Student: What surface of the ribosome maturation factor RimM does this minibinder cover?

The target, from an Acidobacteriota bacterium: MAGADYADMITIGVVVKPQGRKGEVLVEPLSDRPDRFESLRRVFVPVPGGGGARAVAVTDRWPHKGRVVLKLAGVDSIDEAERYRGVELRIGEDELESLPAGSYYHHQLKGLKVEDPHGRPLGTVADVLVTGGEAPVLVVRGPRGELMIPMADAFIREVDLEHGRLVAVEPELMDAQN

The starting binder: DPEVAEEIRRLRLIQRQMAQMSSALREVGRRPGADEAEVAEMREYLRIYSRIARSMYRQVVRKIRELQ

Folding the sequences together gives this model.
Amino acid sequence: MAGADYADMITIGVVVKPQGRKGEVLVEPLSDRPDRFESLRRVFVPVPGGGGARAVAVTDRWPHKGRVVLKLAGVDSIDEAERYRGVELRIGEDELESLPAGSYYHHQLKGLKVEDPHGRPLGTVADVLVTGGEAPVLVVRGPRGELMIPMADAFIREVDLEHGRLVAVEPELMDAQN
Amino acid sequence: DPEVAEEIRRLRLIQRQMAQMSSALREVGRRPGADEAEVAEMREYLRIYSRIARSMYRQVVRKIRELQ
């Protein structure tokens, strides 16, 4: 079993700063699953000077002001935790668990062609924004510019990953003065 | 800071979408025979966007403080 390179792994958060006297780190979540960190057993970090990945066990976790604090094994002081500032915490693709119906990872959504329910093209998903406790927001780039569409049942009608397509209600933006 | 500037630009975009939705909601609500289900749906859209905009605003403020 060859280990996956860090570059090929899925980012689930970024360390913001040390948060705690025993080397805990404050993490900005970058996953659209609000419960990702509750069962998280390990994360991967980059190996210094190389493209490899190093597994680090997660031994404790708790919420803090819209973010999550993680205790990483072997990171036991503020000085050690400082080395993690700005580090992306990743998981392997094979560690992606079955998602609840209607939940998707950000990498699955980027590049999808977006249409309204009548088949009218709206653009392509260029980015997915995390909003801290709210549904993620699709940034859809089209010929008329960027359009922000929440990943909520009210707006998303169909996600067809097999054909690279997503059907979304464009909120009634200004109809030309109807 | 280009990262923060991009987040501010996107916050302003969603606020513009909310303003457009609010204007459209007022027009639909004034039409004779307005569909109450359609009006309620548009209000729910605006509520969802409002919560998201508030969350984005808090994130921008937090990131500005942490970069200082």

Tutor: Its two helices cover a hydrophobic patch including target M148, P150, F155 and P171, bordered by charged D127, E134, E146 and R157. All structures and binding outcomes here come from computation, not measurement.

Student: Each variant mutates the best binder so far, the parent sequence. What about S55->A? The serine hydrogen-bonds to the target backbone at T131 and G132.

Tutor: It is predicted to be harmless but isn't kept. Alanine still rests on T131, so those bonds seem dispensable.

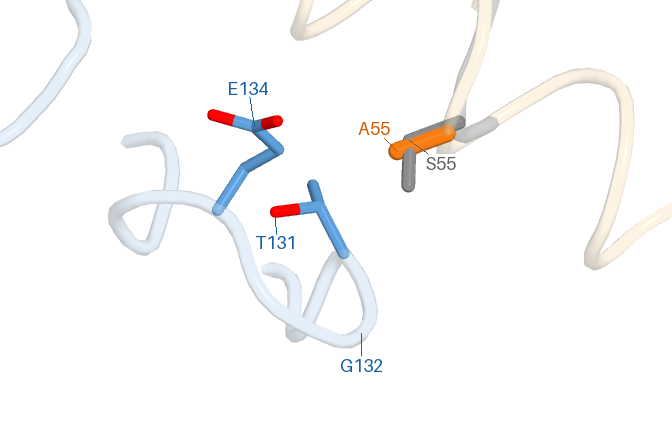
S55->A beside target T131 and G132, with the old side chain gray, the new orange and the target blue. These views use one predicted model apiece and draw its polar contacts as dashes; the discussion ignores those that don't recur across predictions.

Student: Binder Y49 touches target P150, F155 and P171 and hydrogen-bonds to M148's backbone. And Y49->L?

Tutor: Binding is far less likely, by the model, and no reliable pose emerges. Leucine probably cannot replace the ring's reach or its hydroxyl.

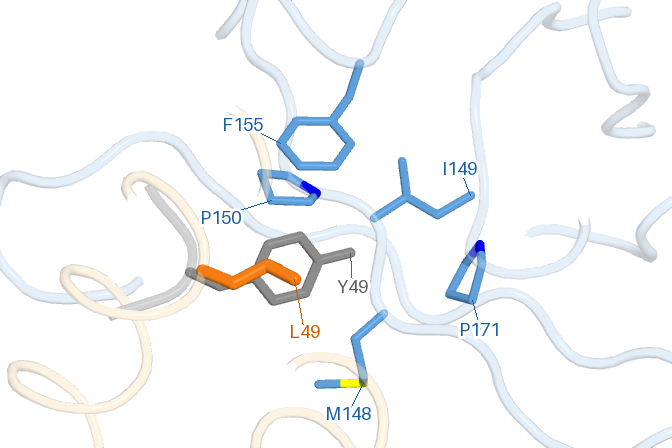
Y49->L among target M148, P150, F155 and P171.

Student: In Q17->H/I48->V, the glutamine bonds to target M148's backbone, and the isoleucine touches P150 and F155.

Tutor: The predicted effect is negative. The binder's placement becomes uncertain, and neither mutation can be blamed alone.

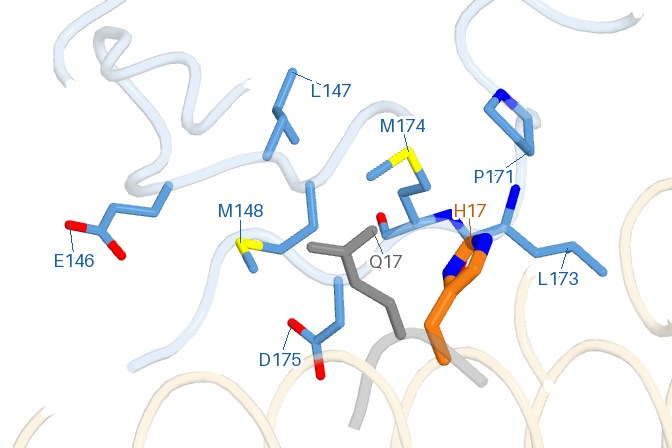
Q17->H near target L147 and M148.

Student: And R10->I/A24->S/I48->L? Binder R10 pairs with target D127 and lies against L129, V139 and M148; A24 has no steady partner; I48 meets target P150 and F155.

Tutor: This is predicted to be very harmful, leaving no dependable pose. Losing arginine's salt bridge may contribute.

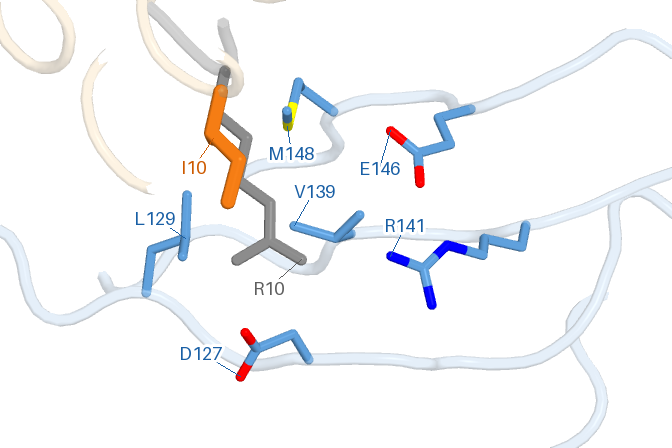
R10->I near target D127, L129 and M148.

Student: I48->V/Q59->E changes that isoleucine and a glutamine hydrogen-bonded to target E28 and V130's backbone.

Tutor: It is less likely to bind, by the model. Valine keeps both partners, while glutamate loses its contacts, perhaps because it cannot donate hydrogen bonds.

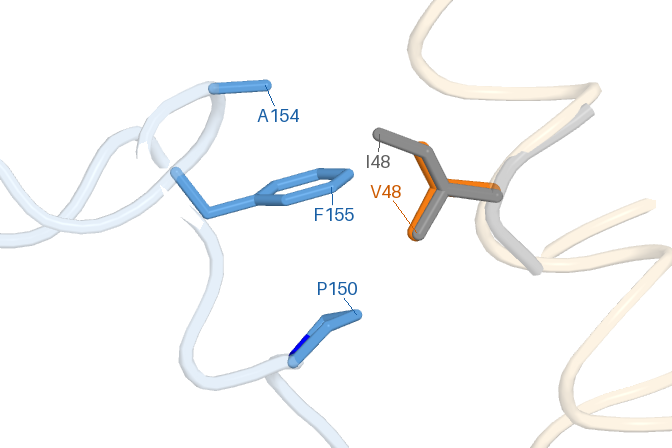
I48->V beside target P150 and F155.

Student: E38->R/S55->A combines a position lacking steady contacts with the serine bonded to target T131 and G132.

Tutor: The pair is predicted to be helpful and becomes the parent sequence. Alanine stays on T131, and arginine finds no steady partner. Since S55->A alone is neutral, R38 probably matters, though contacts don't explain how.

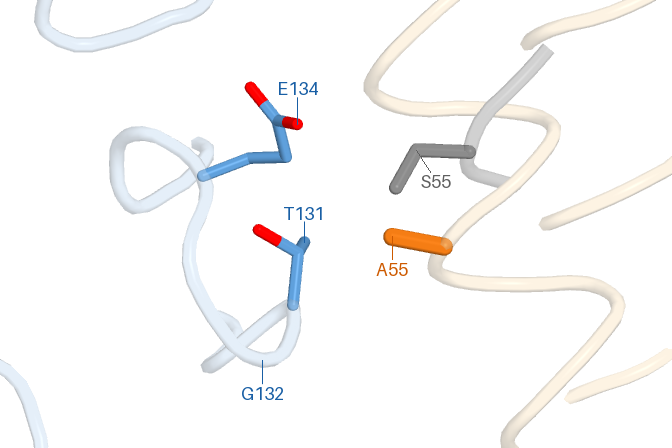
S55->A near target T131, G132 and E134.

Student: What about R38->F/E41->A/Y45->F? Only the tyrosine has steady contacts here, with target A154, F155 and V169.

Tutor: The predicted effect is strongly negative. Without a trustworthy pose, the cause stays unclear.

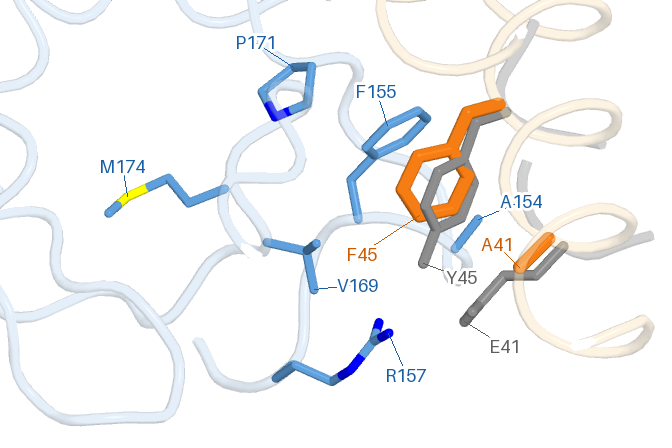
Y45->F/E41->A near target F155, R157 and V169.

Student: M21->G removes a side chain resting on target P171.

Tutor: This variant is much less likely to bind, by the model. Glycine only grazes target L173, suggesting this parent sequence needs the methionine's packing.

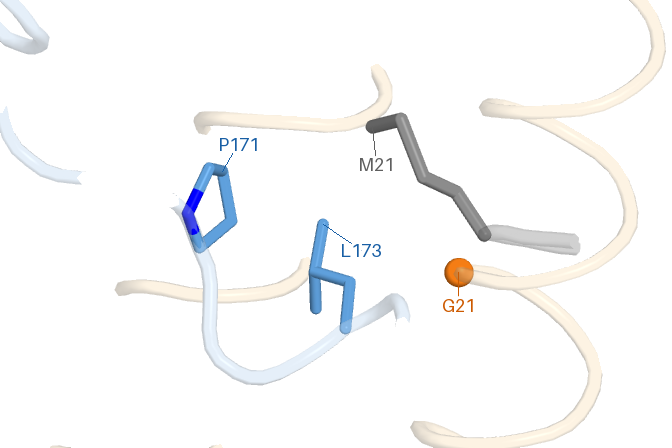
M21->G near target P171 and L173.

Student: And R38->F alone, where arginine has no steady partner?

Tutor: It is predicted to be harmful. Phenylalanine has no partner either; perhaps positive charge suits the target's acidic tail at a distance.

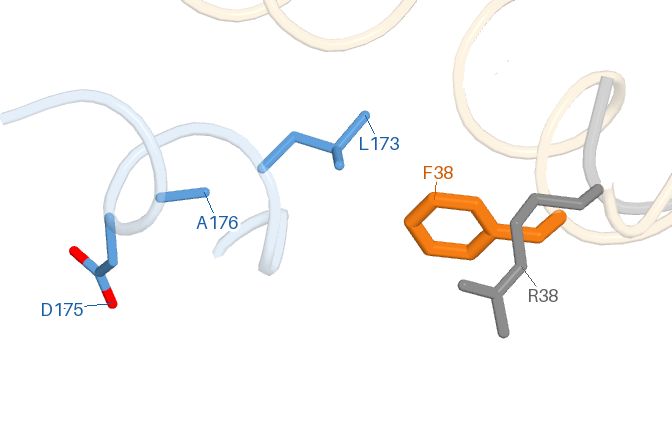
R38->F near target L173 and D175.

Student: In Q20->S/Y45->M/V60->I, glutamine brushes target E172, tyrosine covers A154, F155 and V169, and valine lacks steady contacts.

Tutor: The predicted effect is positive, and all three carry forward. Methionine touches target F155, V169 and M174, while the other two positions' contacts are unchanged. Binder M42 also reaches M174, and binder E41 pairs with target R157. Flexible methionine may fit this patch better, but no variant isolates it.

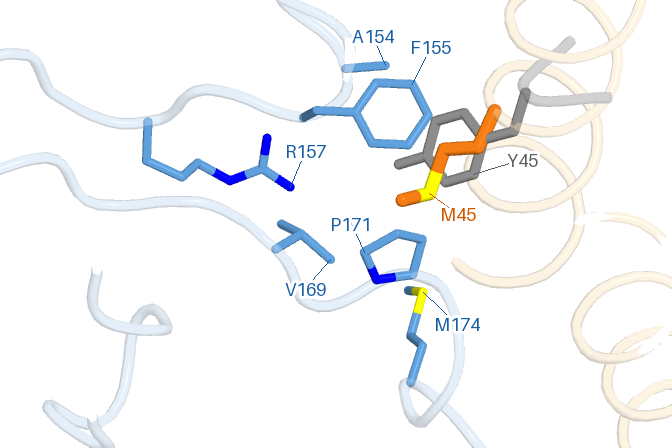
Y45->M among target F155, V169 and M174.

Student: Binder E66 hydrogen-bonds to target Q19. What does E66->N do?

Tutor: The predicted effect is neutral, so it isn't kept. That bond disappears and the binder shifts, trading packing on target M174 for contacts with E172 and L173, which may compensate.

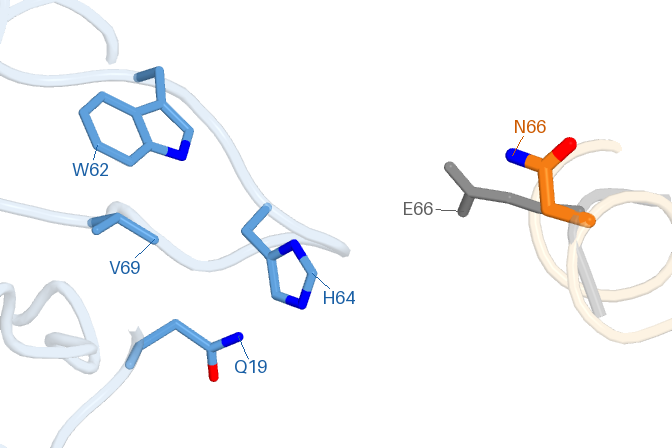
E66->N near target Q19 and W62.

Student: M45->L/Y49->I/R62->Y changes two residues on the target's F155 patch, plus an arginine that pairs with target E24 and D60 and touches target W62.

Tutor: By the model, binding is far less likely. Leucine touches only target A154 and F155, isoleucine only P150, and tyrosine skims Q19. Thinner packing and lost polar bonds plausibly both contribute.

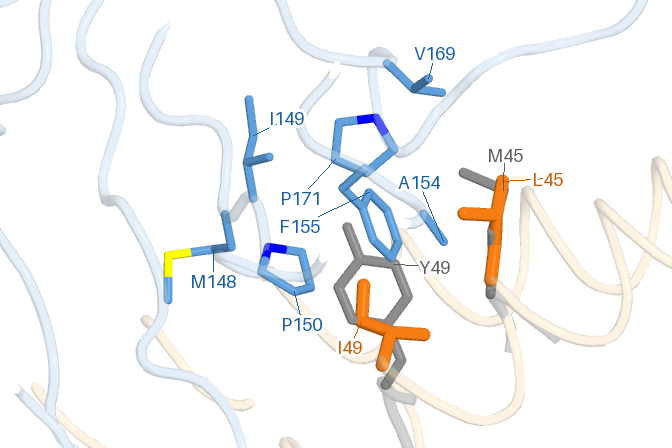
M45->L/Y49->I near target P150, F155 and P171.

Student: And M56->N, where methionine lightly touches target L129 and T131?

Tutor: It is predicted to be very harmful. Asparagine holds no steady contact, and the binder loses its packing on target M174 and a salt bridge to E146. A nonpolar side chain here may help seat the helices.

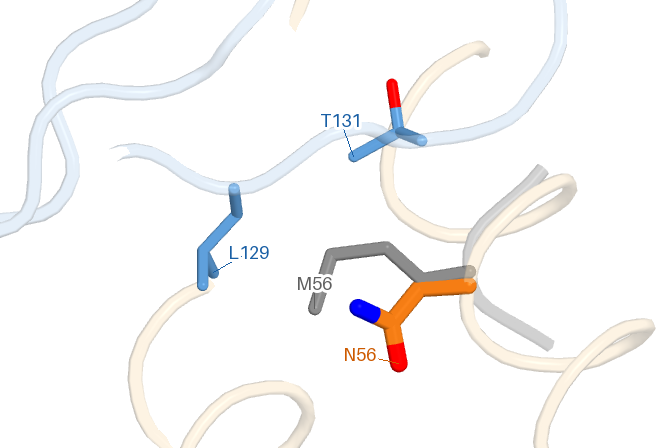
M56->N beside target L129 and T131.

Student: What about M21->G in the current parent sequence? Methionine still rests on target P171.

Tutor: Now it is predicted to be helpful, and is kept. Glycine hardly meets P171, but binder M42 reaches it, binder M45 gains target E170, and binder Y49 switches its hydrogen bond from target M148 to E170. Possibly, with methionine replacing tyrosine at 45, the freed space permits repacking.

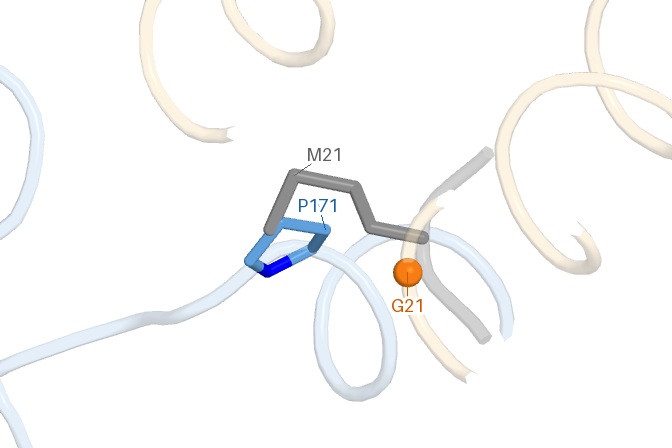
M21->G beside target P171.

Student: R10->Q/R31->Y/R38->I replaces three arginines: the first pairs with target D127 and E146, the second with D175, and the third bonds to M174's backbone.

Tutor: The predicted effect is sharply negative, with no settled pose. Stripping positive charge beside acidic target residues is a likely cause.

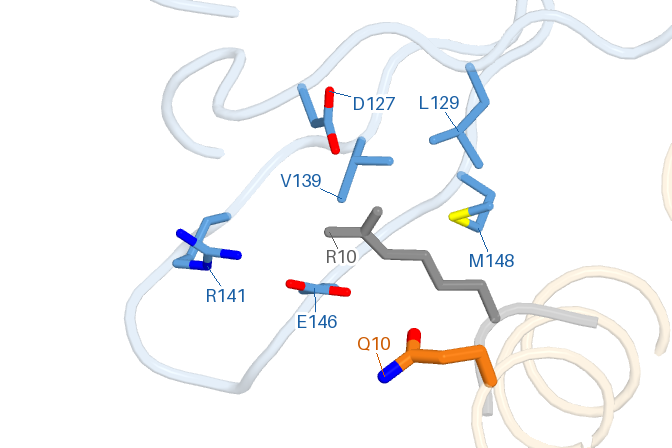
R10->Q, overlaid on the parent sequence's pose, near target D127 and E146.

Student: R10->H/R38->Q/I48->L changes two of those arginines and the isoleucine on target P150 and F155.

Tutor: It is much less likely to bind, by the model. Histidine touches target L129 and M148 without salt bridges, glutamine only brushes M174, and leucine keeps both partners. That suggests the arginines matter, although leucine's shape could too.

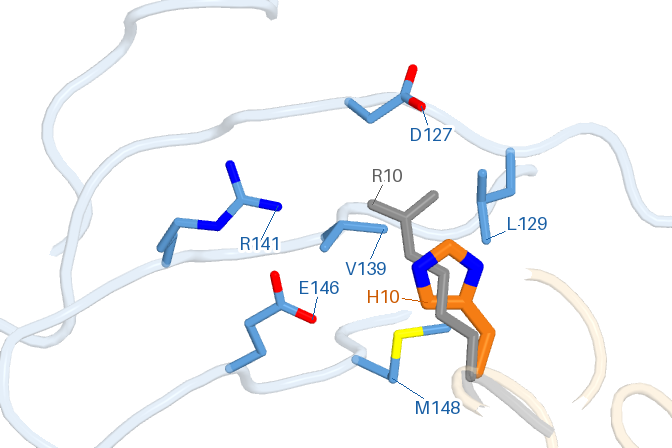
R10->H near target D127, L129 and M148.

Student: In E6->R/Q17->R/E41->D, the first glutamate sits near target E146, glutamine bonds to M148's backbone, and the second glutamate pairs with R157 and touches M174.

Tutor: Together they are predicted to be very harmful. Binder R6 and D41 lack steady contacts, and R17 touches target L147 and P171 without the backbone bond. Aspartate may be too short for its salt bridge, but the effects cannot be separated.

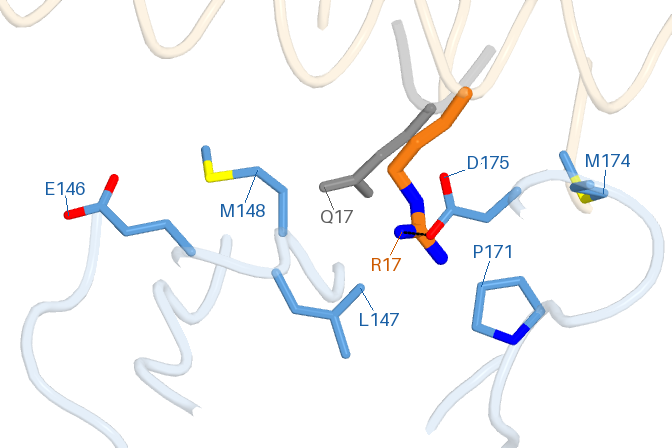
Q17->R near target L147, M148 and P171.

Student: And R31->L/M42->A? Arginine pairs with target D175, and methionine lies against P171 and M174.

Tutor: The predicted effect is negative. Leucine has no steady partner and alanine retains only M174, so lost charge pairing or lost packing could be responsible.

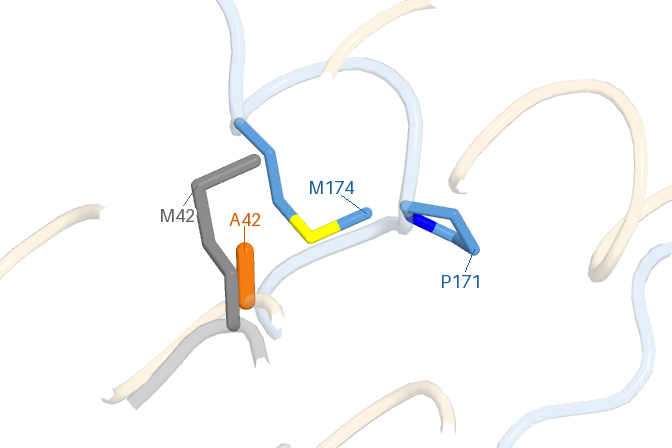
M42->A beside target P171 and M174.

Student: Which design is best overall?

Tutor: The one carrying Q20->S/M21->G/E38->R/Y45->M/S55->A/V60->I, which by the model is far more likely to bind than the start and has a confidently predicted interface.

Its sequence: DPEVAEEIRRLRLIQRQMASGSSALREVGRRPGADEARVAEMREMLRIYSRIARAMYRQIVRKIRELQ

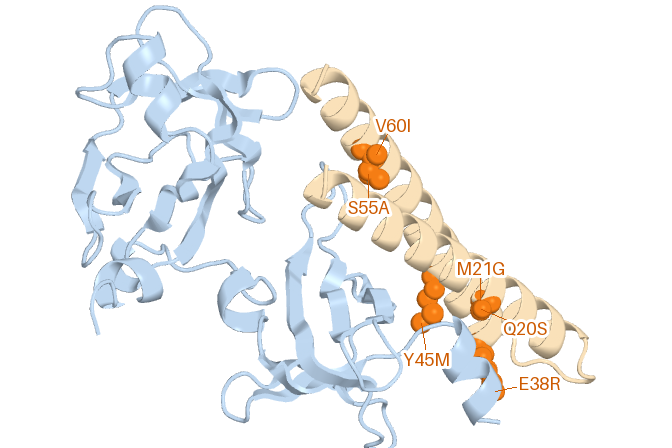
The final complex, with the target pale blue, the binder pale orange and mutated side chains as orange spheres.

Student: What does this target want from a binder?

Tutor: The predictions favor a hydrophobic center, with binder M42, M45, I48 and Y49 covering target P150, F155, P171 and M174, and tyrosine also supplying a hydrogen bond. Around it, they favor glutamine at 17 for the target's M148 backbone, arginines at 10 and 31 facing acidic residues, arginine at 38 near the tail, and glutamate at 41 opposite target R157, though much of that evidence comes from combined mutations.

They disfavor a smaller aliphatic residue at binder position 49, asparagine in place of M56, and removing those arginines. Glycine at 21 is favored only after Q20->S/Y45->M/V60->I, so judge each mutation within its parent sequence.